The binder, an antibody Fv, covers a patch of an anti-sigma factor antagonist from Chlorobiaceae where an acidic loop, with an exposed tyrosine, runs between helices. Every structure here is computed and every binding outcome is inferred from those models, with nothing measured.

Target sequence: MIISENTFNNITVIALQGTLDARNAPQLKQFNSAGAAANSIVINLSEVDFLDSSGLGAIVSITRLKRSQGGDVILACMNDKVRNVFEITHVYKLFDIYDDVEAATLNAEKKQTSL

Starting design: VH: EVQLVESGGGLVQPGGSLRLSCAASGLTIGEKSMSWVRQAPGKGLEWVSVFRSSGSTYNADSVKGRFTISRDNSKNTLYLQMNSLRAEDTAVYYCARGKHNSVMDVWGQGTTVTVSS VL: DIQMTQSPSSLSASVGDRVTITCRASQSIKFNLNWYQQKPGKAPKLLIYAADRLQSGVPSRFSGSGSGTDFTLTISSLQPEDFAIYYCQENYYYFGGYTFGPGTKVDIK

This is the structural model for those sequences.
Amino acid sequence: MIISENTFNNITVIALQGTLDARNAPQLKQFNSAGAAANSIVINLSEVDFLDSSGLGAIVSITRLKRSQGGDVILACMNDKVRNVFEITHVYKLFDIYDDVEAATLNAEKKQTSL
Amino acid sequence: EVQLVESGGGLVQPGGSLRLSCAASGLTIGEKSMSWVRQAPGKGLEWVSVFRSSGSTYNADSVKGRFTISRDNSKNTLYLQMNSLRAEDTAVYYCARGKHNSVMDVWGQGTTVTVSS
Amino acid sequence: DIQMTQSPSSLSASVGDRVTITCRASQSIKFNLNWYQQKPGKAPKLLIYAADRLQSGVPSRFSGSGSGTDFTLTISSLQPEDFAIYYCQENYYYFGGYTFGPGTKVDIK
Repeated sequence: MIISENTFNNITVIALQGTLDARNAPQLKQFNSAGAAANSIVINLSEVDFLDSSGLGAIVSITRLKRSQGGDVILACMNDKVRNVFEITHVYKLFDIYDDVEAATLNAEKKQTSL
Repeated sequence: EVQLVESGGGLVQPGGSLRLSCAASGLTIGEKSMSWVRQAPGKGLEWVSVFRSSGSTYNADSVKGRFTISRDNSKNTLYLQMNSLRAEDTAVYYCARGKHNSVMDVWGQGTTVTVSS
Repeated sequence: DIQMTQSPSSLSASVGDRVTITCRASQSIKFNLNWYQQKPGKAPKLLIYAADRLQSGVPSRFSGSGSGTDFTLTISSLQPEDFAIYYCQENYYYFGGYTFGPGTKVDIK
């Protein structure tokens, strides 16, 4: 799995490419954003080809950690494969989810200013 | 200039079918979410269907199983196939582009569908 | 399954008045609330998105506020061209569709 980091509208955006499963879940959990711990981040899911329960758990885990530090994790650009996993498990209720990075970064910005 | 032009409306009997078209210019239809929104005479706005930029589609419960949203990227056109039409489907049908999660920032002028015996 | 309500359903106001319209969601939609204006025989026009962001080309007398379940559209000084129906719309529920409020009609007093 490839993890890349960029900035859009002053928000850290992490793009995931490939398979997010038990083999790759530790890679995501250990990834440290260049942004401050209290800042919200966006995860771009457009290039995720496969997602299982371990991968989903990794996303939930980093989100809970980020929230405990005063930030959040916002999800962007779900494809059909990722969407089905979130929809079936009802895990989508834990997240703010947007069609594009612009919307997700706007939401992340609002959470930072509300603190 | 971004423009959406709906066509295909008309008078149809209950149980009939129509196909609405929405031709886009000044935007690429596959890059944004696209929606159909309807308004019955003297009534409010009702969302009908969305084609997300991710390729997934959703229909309102009131039209699920009867209406199908689709697009043809080569023609830069959005469609709404309406089957098993009912009197309550009588409305002006708008095509709308959605920036972000269907924030509808561009609207067509609408096409009128009348379902009457 | 988000239900949207608006208050009032209609109002009459004079040019220059401050007008406030409210929108309530049946559950938290956070900041995912948009406002539209519709004049007779015309398509709707986006005014406000993300609760408080002014759409390009919209006059600064329009403003939005709120988060969670309660939202407000304010017109600071009503103009003759502002007599219309105003709709709120949530775009929160990613795994489904969207809901418009029933509308608020603003008429000349």

HC and LC mark heavy- and light-chain residues, numbered sequentially along each chain. Residues without a prefix belong to the target.

At the start, HC R52 forms a salt bridge with D99, while HC N101 and LC N32 rest against Y98. LC F95 lies across M78, R83, E87, Y92 and I97, and LC K30 pairs with D96. Each mutant is built on the working design, the best so far, and compared with it.

HC N101L + HC S102Y, modelled against the target, shows a large loss in affinity. In CDR-H3, HC N101 sits on Y98 and hydrogen-bonds to the D99 backbone, while HC S102 grazes D99. The mutant yields no reliable pose to inspect. Leucine cannot make that side-chain bond and tyrosine needs much more room, so either edit could be responsible. The starting design stays.

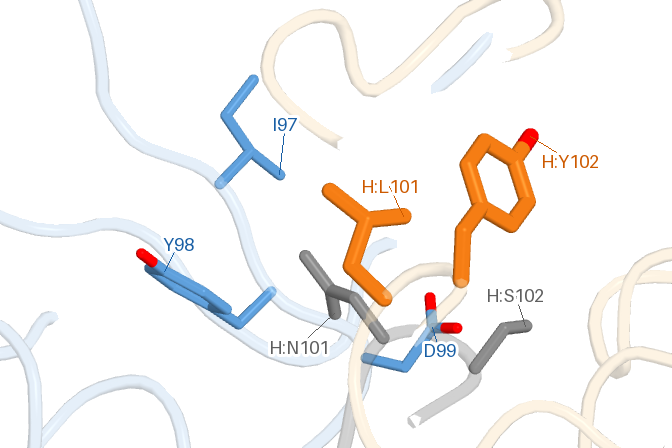
HC N101L + HC S102Y near target I97, Y98 and D99, with old side chains in gray, new ones in orange and target residues in blue. In every panel, a dashed line is a polar contact in that particular model; the text counts only contacts that most of the models share.

When HC S53D + LC F95V is applied, predicted binding weakens sharply. HC S53 in CDR-H2 only brushes D99, and aspartate there puts a negative charge near D100. In CDR-L3, valine keeps only E87 from the broad surface that the phenylalanine covers. Repulsion and lost packing are both plausible costs, and the pair is dropped.

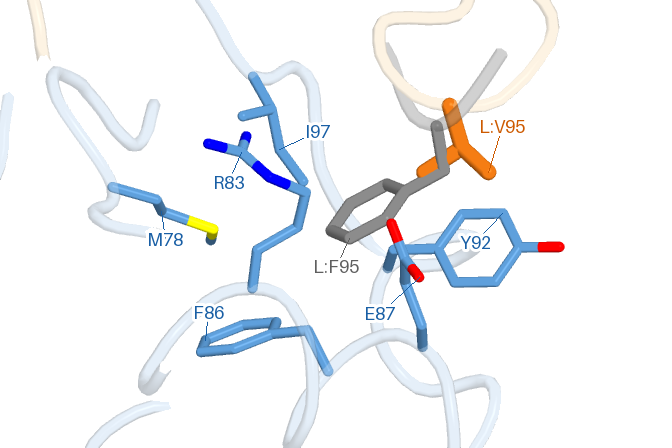
LC F95V beside target M78, R83, F86, E87, Y92 and I97.

If we introduce HC E31S + HC Y58N, the model gives tighter binding. HC position 31 in CDR-H1 has no stable contact before or after, and HC position 58 in CDR-H2 just grazes R83 with either side chain. Elsewhere, HC S102 gains a hydrogen bond to D99. The benefit may be indirect, and neither edit can be credited alone. Both enter the working design.

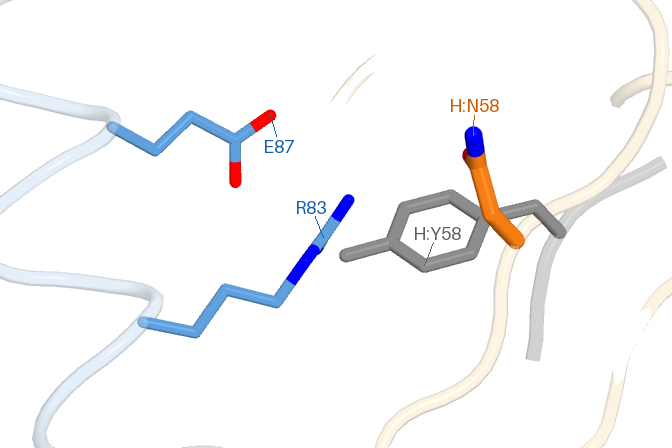
HC Y58N near target R83 and E87.

Think of LC N32W + LC A50L as a major downgrade to predicted binding. Tryptophan in CDR-L1 retains the hydrogen bond and packing with Y98 and also reaches A103. Leucine in CDR-L2 meets L106, but the alanine's backbone bond to K110 disappears, as does LC K30's packing on D96. The added bulk may unsettle the neighboring contacts, and neither edit is kept.

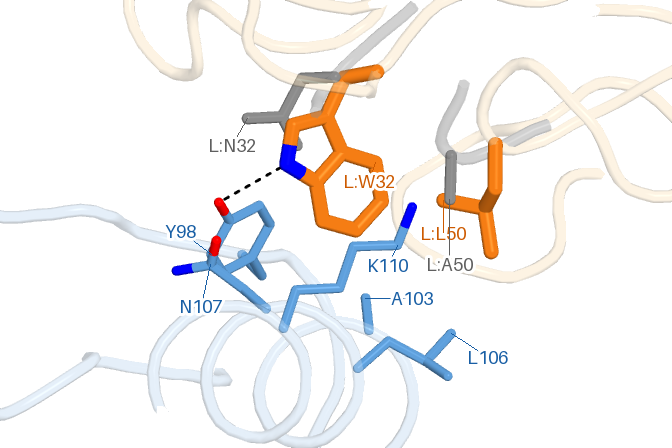
LC N32W + LC A50L among target Y98, A103, L106, N107 and K110.

Against the working design, HC S53K likely ties on predicted binding. The serine skims D99 and D100, so a positive charge looks suitable, yet lysine makes no lasting contact with the target. HC T57 picks up a backbone hydrogen bond to R83 with no evident net benefit. The serine stays.

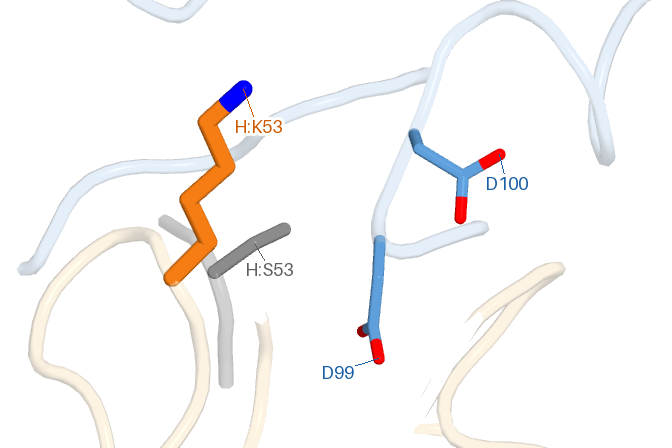
HC S53K near target D99 and D100.

The computed effect of LC F95Y on binding is strongly unfavorable. Phenylalanine lies against R83, E87 and Y92, whereas tyrosine holds no stable contact. LC Y93 and LC Y94 find new packing, but LC N32 loses Y98 and LC Y92 loses its bond to D96. This single edit adds only a hydroxyl, which suggests that the site is particular about both shape and polarity. It is discarded.

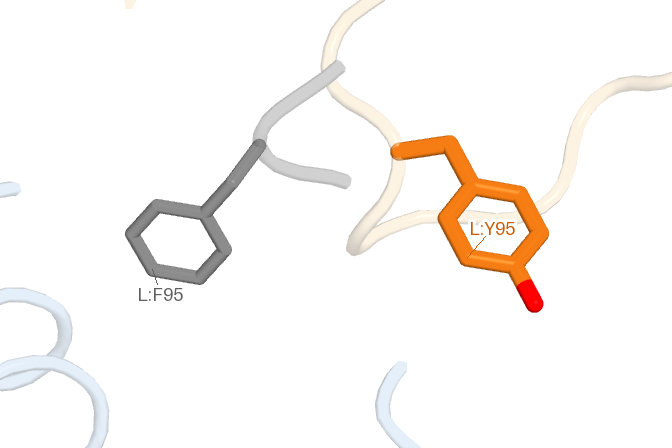
LC F95Y with the old binder laid onto the new pose, where no target residue is close enough to be drawn.

HC H100Y + LC Y92R, modelled against the target, gives a steep loss in affinity. Tyrosine in CDR-H3 spreads over E102, A103 and L106 but gives up the histidine's hydrogen bond to E102. Arginine in CDR-L3 turns a hydrogen bond with D96 into a salt bridge. Although other bonds form, HC N101 loses its backbone bond to D100, HC S102 its bond to D99, and LC K30 its packing on D96. That rearrangement may outweigh the gains, and the working design stands.

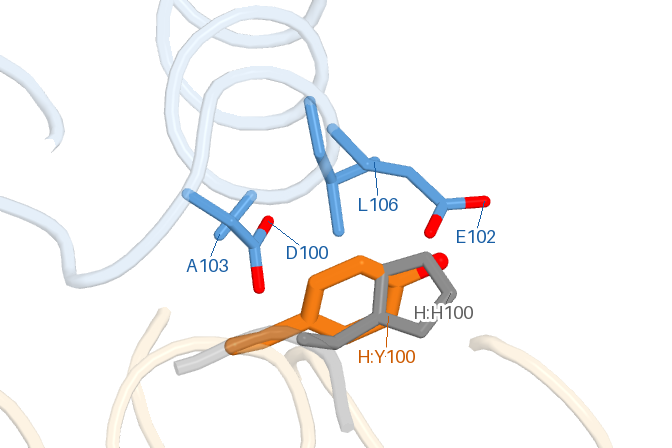
HC H100Y beside target D100, E102, A103 and L106.

When HC S102H is applied, the modelled hold on the target weakens. Serine hydrogen-bonds to D99, while histidine merely leans on it. New bonds from HC S53 to D99 apparently do not compensate. A short hydroxyl side chain seems better placed for this carboxylate, so serine remains.

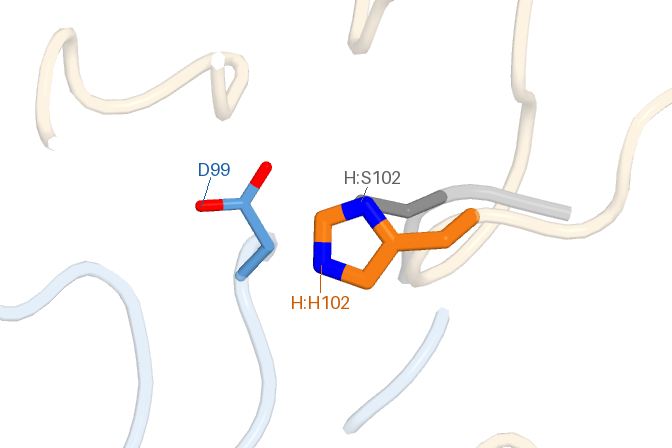
HC S102H next to target D99.

If we introduce HC S56D + LC Y94I, looser binding is expected. HC S56 in CDR-H2 lightly touches M78, D80 and R83, and aspartate brings a like charge close to D80. In CDR-L3, the tyrosine covers M78, R83 and I97, while isoleucine contacts R83 and Y92 and makes a backbone bond to R83. The pose shifts, and HC S54 loses its bond to the M78 backbone. Either repulsion or the missing ring could drive the change. The pair is set aside.

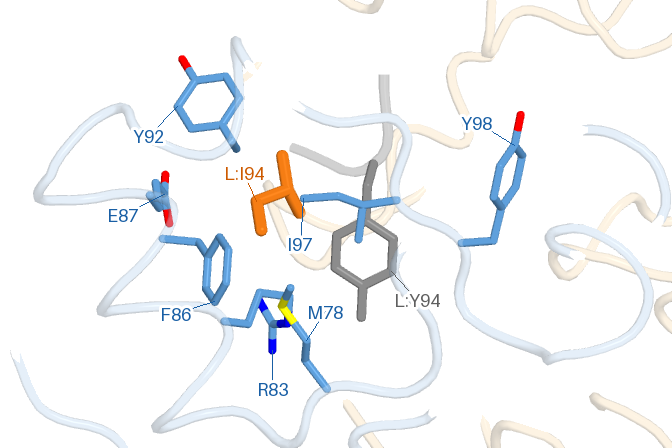
LC Y94I among target M78, R83, F86, E87, Y92, I97 and Y98.

Think of LC F95D as a severe downgrade to computed binding. The ring's packing on R83, E87 and Y92 gives way to a carboxylate near the negative E87, and HC S102 loses its bond to D99. Together with the valine and tyrosine mutants, this points to a need for a large, fully nonpolar side chain. Phenylalanine stays.

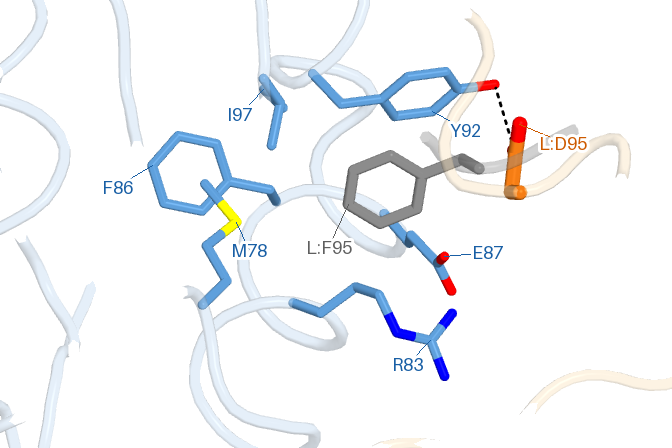
LC F95D beside target M78, R83, F86, E87, Y92 and I97.

Against the working design, HC N58Q + LC Y92R likely loses heavily on predicted binding. Glutamine gives up the asparagine's faint contact with R83. Arginine again forms a salt bridge with D96, and again the bonds from HC N101 to D100 and HC S102 to D99 vanish. LC N32 also stops packing on Y98. The repeated pattern casts suspicion on the arginine, although it is never tried alone. Neither edit carries forward.

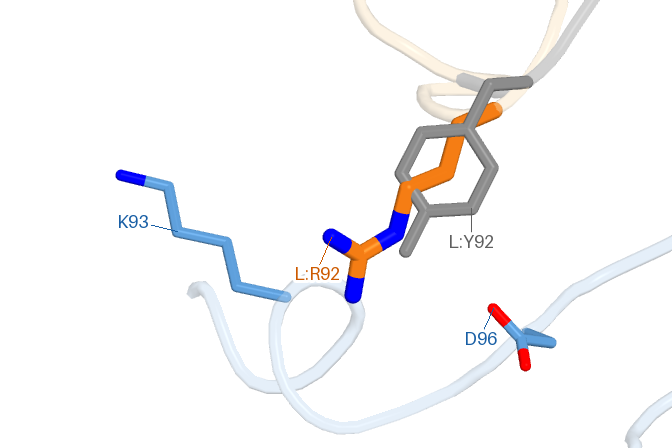
LC Y92R near target K93 and D96.

The computed effect of HC S102N on binding is unfavorable. Asparagine can donate hydrogen bonds, yet it loses the serine's bond to D99 and finds no stable replacement. As with histidine, polarity alone seems insufficient without the right length and geometry. Serine is retained.

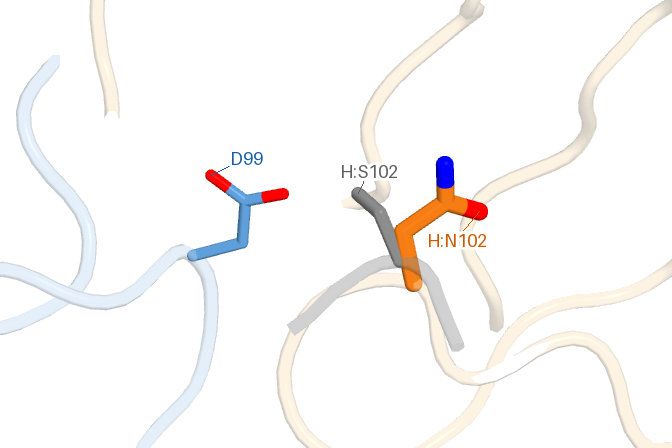
HC S102N next to target D99.

HC S54A, modelled against the target, shows a gain in affinity. Alanine keeps this CDR-H2 position against C77 while giving up the hydrogen bond to the M78 backbone. HC H100 gains a backbone bond to D100 and packing on A103 and L106, though LC D52 loses its salt bridge with K110. A methyl group suits the fairly nonpolar cysteine, and releasing the hydrogen bond may let CDR-H3 settle more closely. The edit joins the working design.

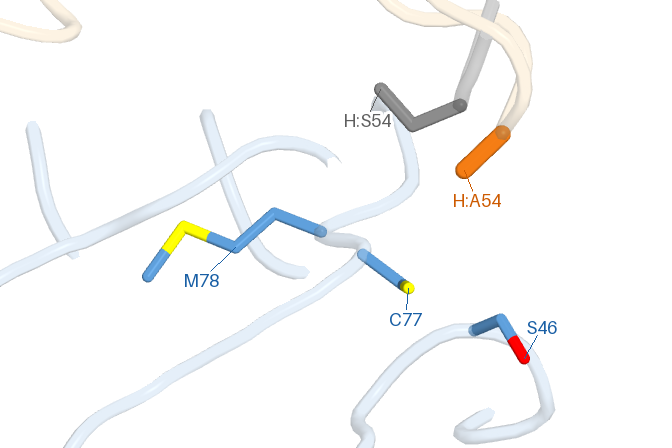
HC S54A near target S46, C77 and M78.

When HC G55Y is applied, predicted binding weakens. The CDR-H2 glycine hardly reaches D80, and the tyrosine bonds to it only backbone to backbone. The LC D52 bridge to K110 returns, but HC A54 leaves C77, HC S53 loses its bond to the D99 backbone, and LC Y92 stops packing on D96. The loop may depend on glycine's small size or backbone freedom, and the edit is dropped.

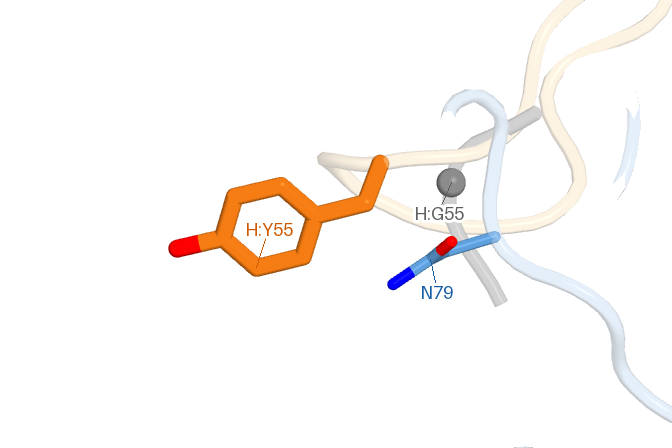
HC G55Y near target N79.

The best design overall carries HC E31S + HC S54A + HC Y58N and an unchanged light chain. It is predicted to bind far better than the start, with a confidently modelled interface.

Final design: VH: EVQLVESGGGLVQPGGSLRLSCAASGLTIGSKSMSWVRQAPGKGLEWVSVFRSAGSTNNADSVKGRFTISRDNSKNTLYLQMNSLRAEDTAVYYCARGKHNSVMDVWGQGTTVTVSS VL: DIQMTQSPSSLSASVGDRVTITCRASQSIKFNLNWYQQKPGKAPKLLIYAADRLQSGVPSRFSGSGSGTDFTLTISSLQPEDFAIYYCQENYYYFGGYTFGPGTKVDIK

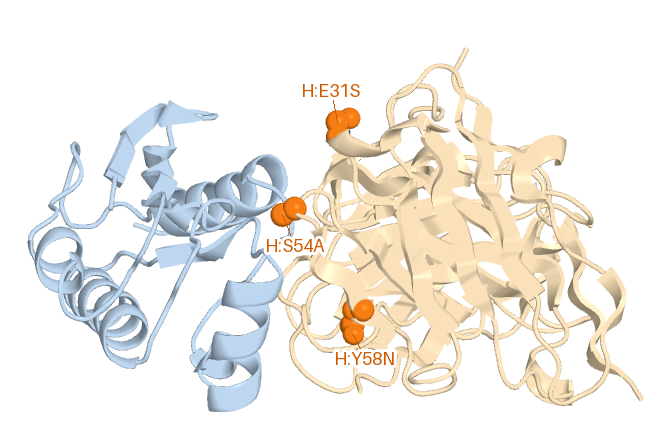
The whole final complex, with the target in pale blue, the binder in pale orange and side chains that differ from the start as orange spheres.

The predictions favor a binder that meets the target's D96 to D100 loop with precisely placed polar groups. D99 takes a salt bridge from HC R52 and hydrogen bonds from HC S53, HC N101 and HC S102, where serine is preferred over larger residues. Y98 is held by HC N101 and LC N32, D96 by LC K30 and LC Y92, and the adjoining helix by HC H100 and LC F31. Around R83, the models favor aromatic packing from LC Y94 and LC F95, with the clearest evidence for phenylalanine at the latter. CDR-H2 does best kept small, with alanine against C77 and glycine beside it.

The predictions argue against acidic side chains near E87 and, less certainly because those edits come in pairs, near D80 and D100. Added bulk at LC positions 32 and 50 together also fares poorly, as do both mutants with arginine at LC position 92. On this surface, a new salt bridge or wider packing appears to be worth little if it disturbs the contacts along the acidic loop.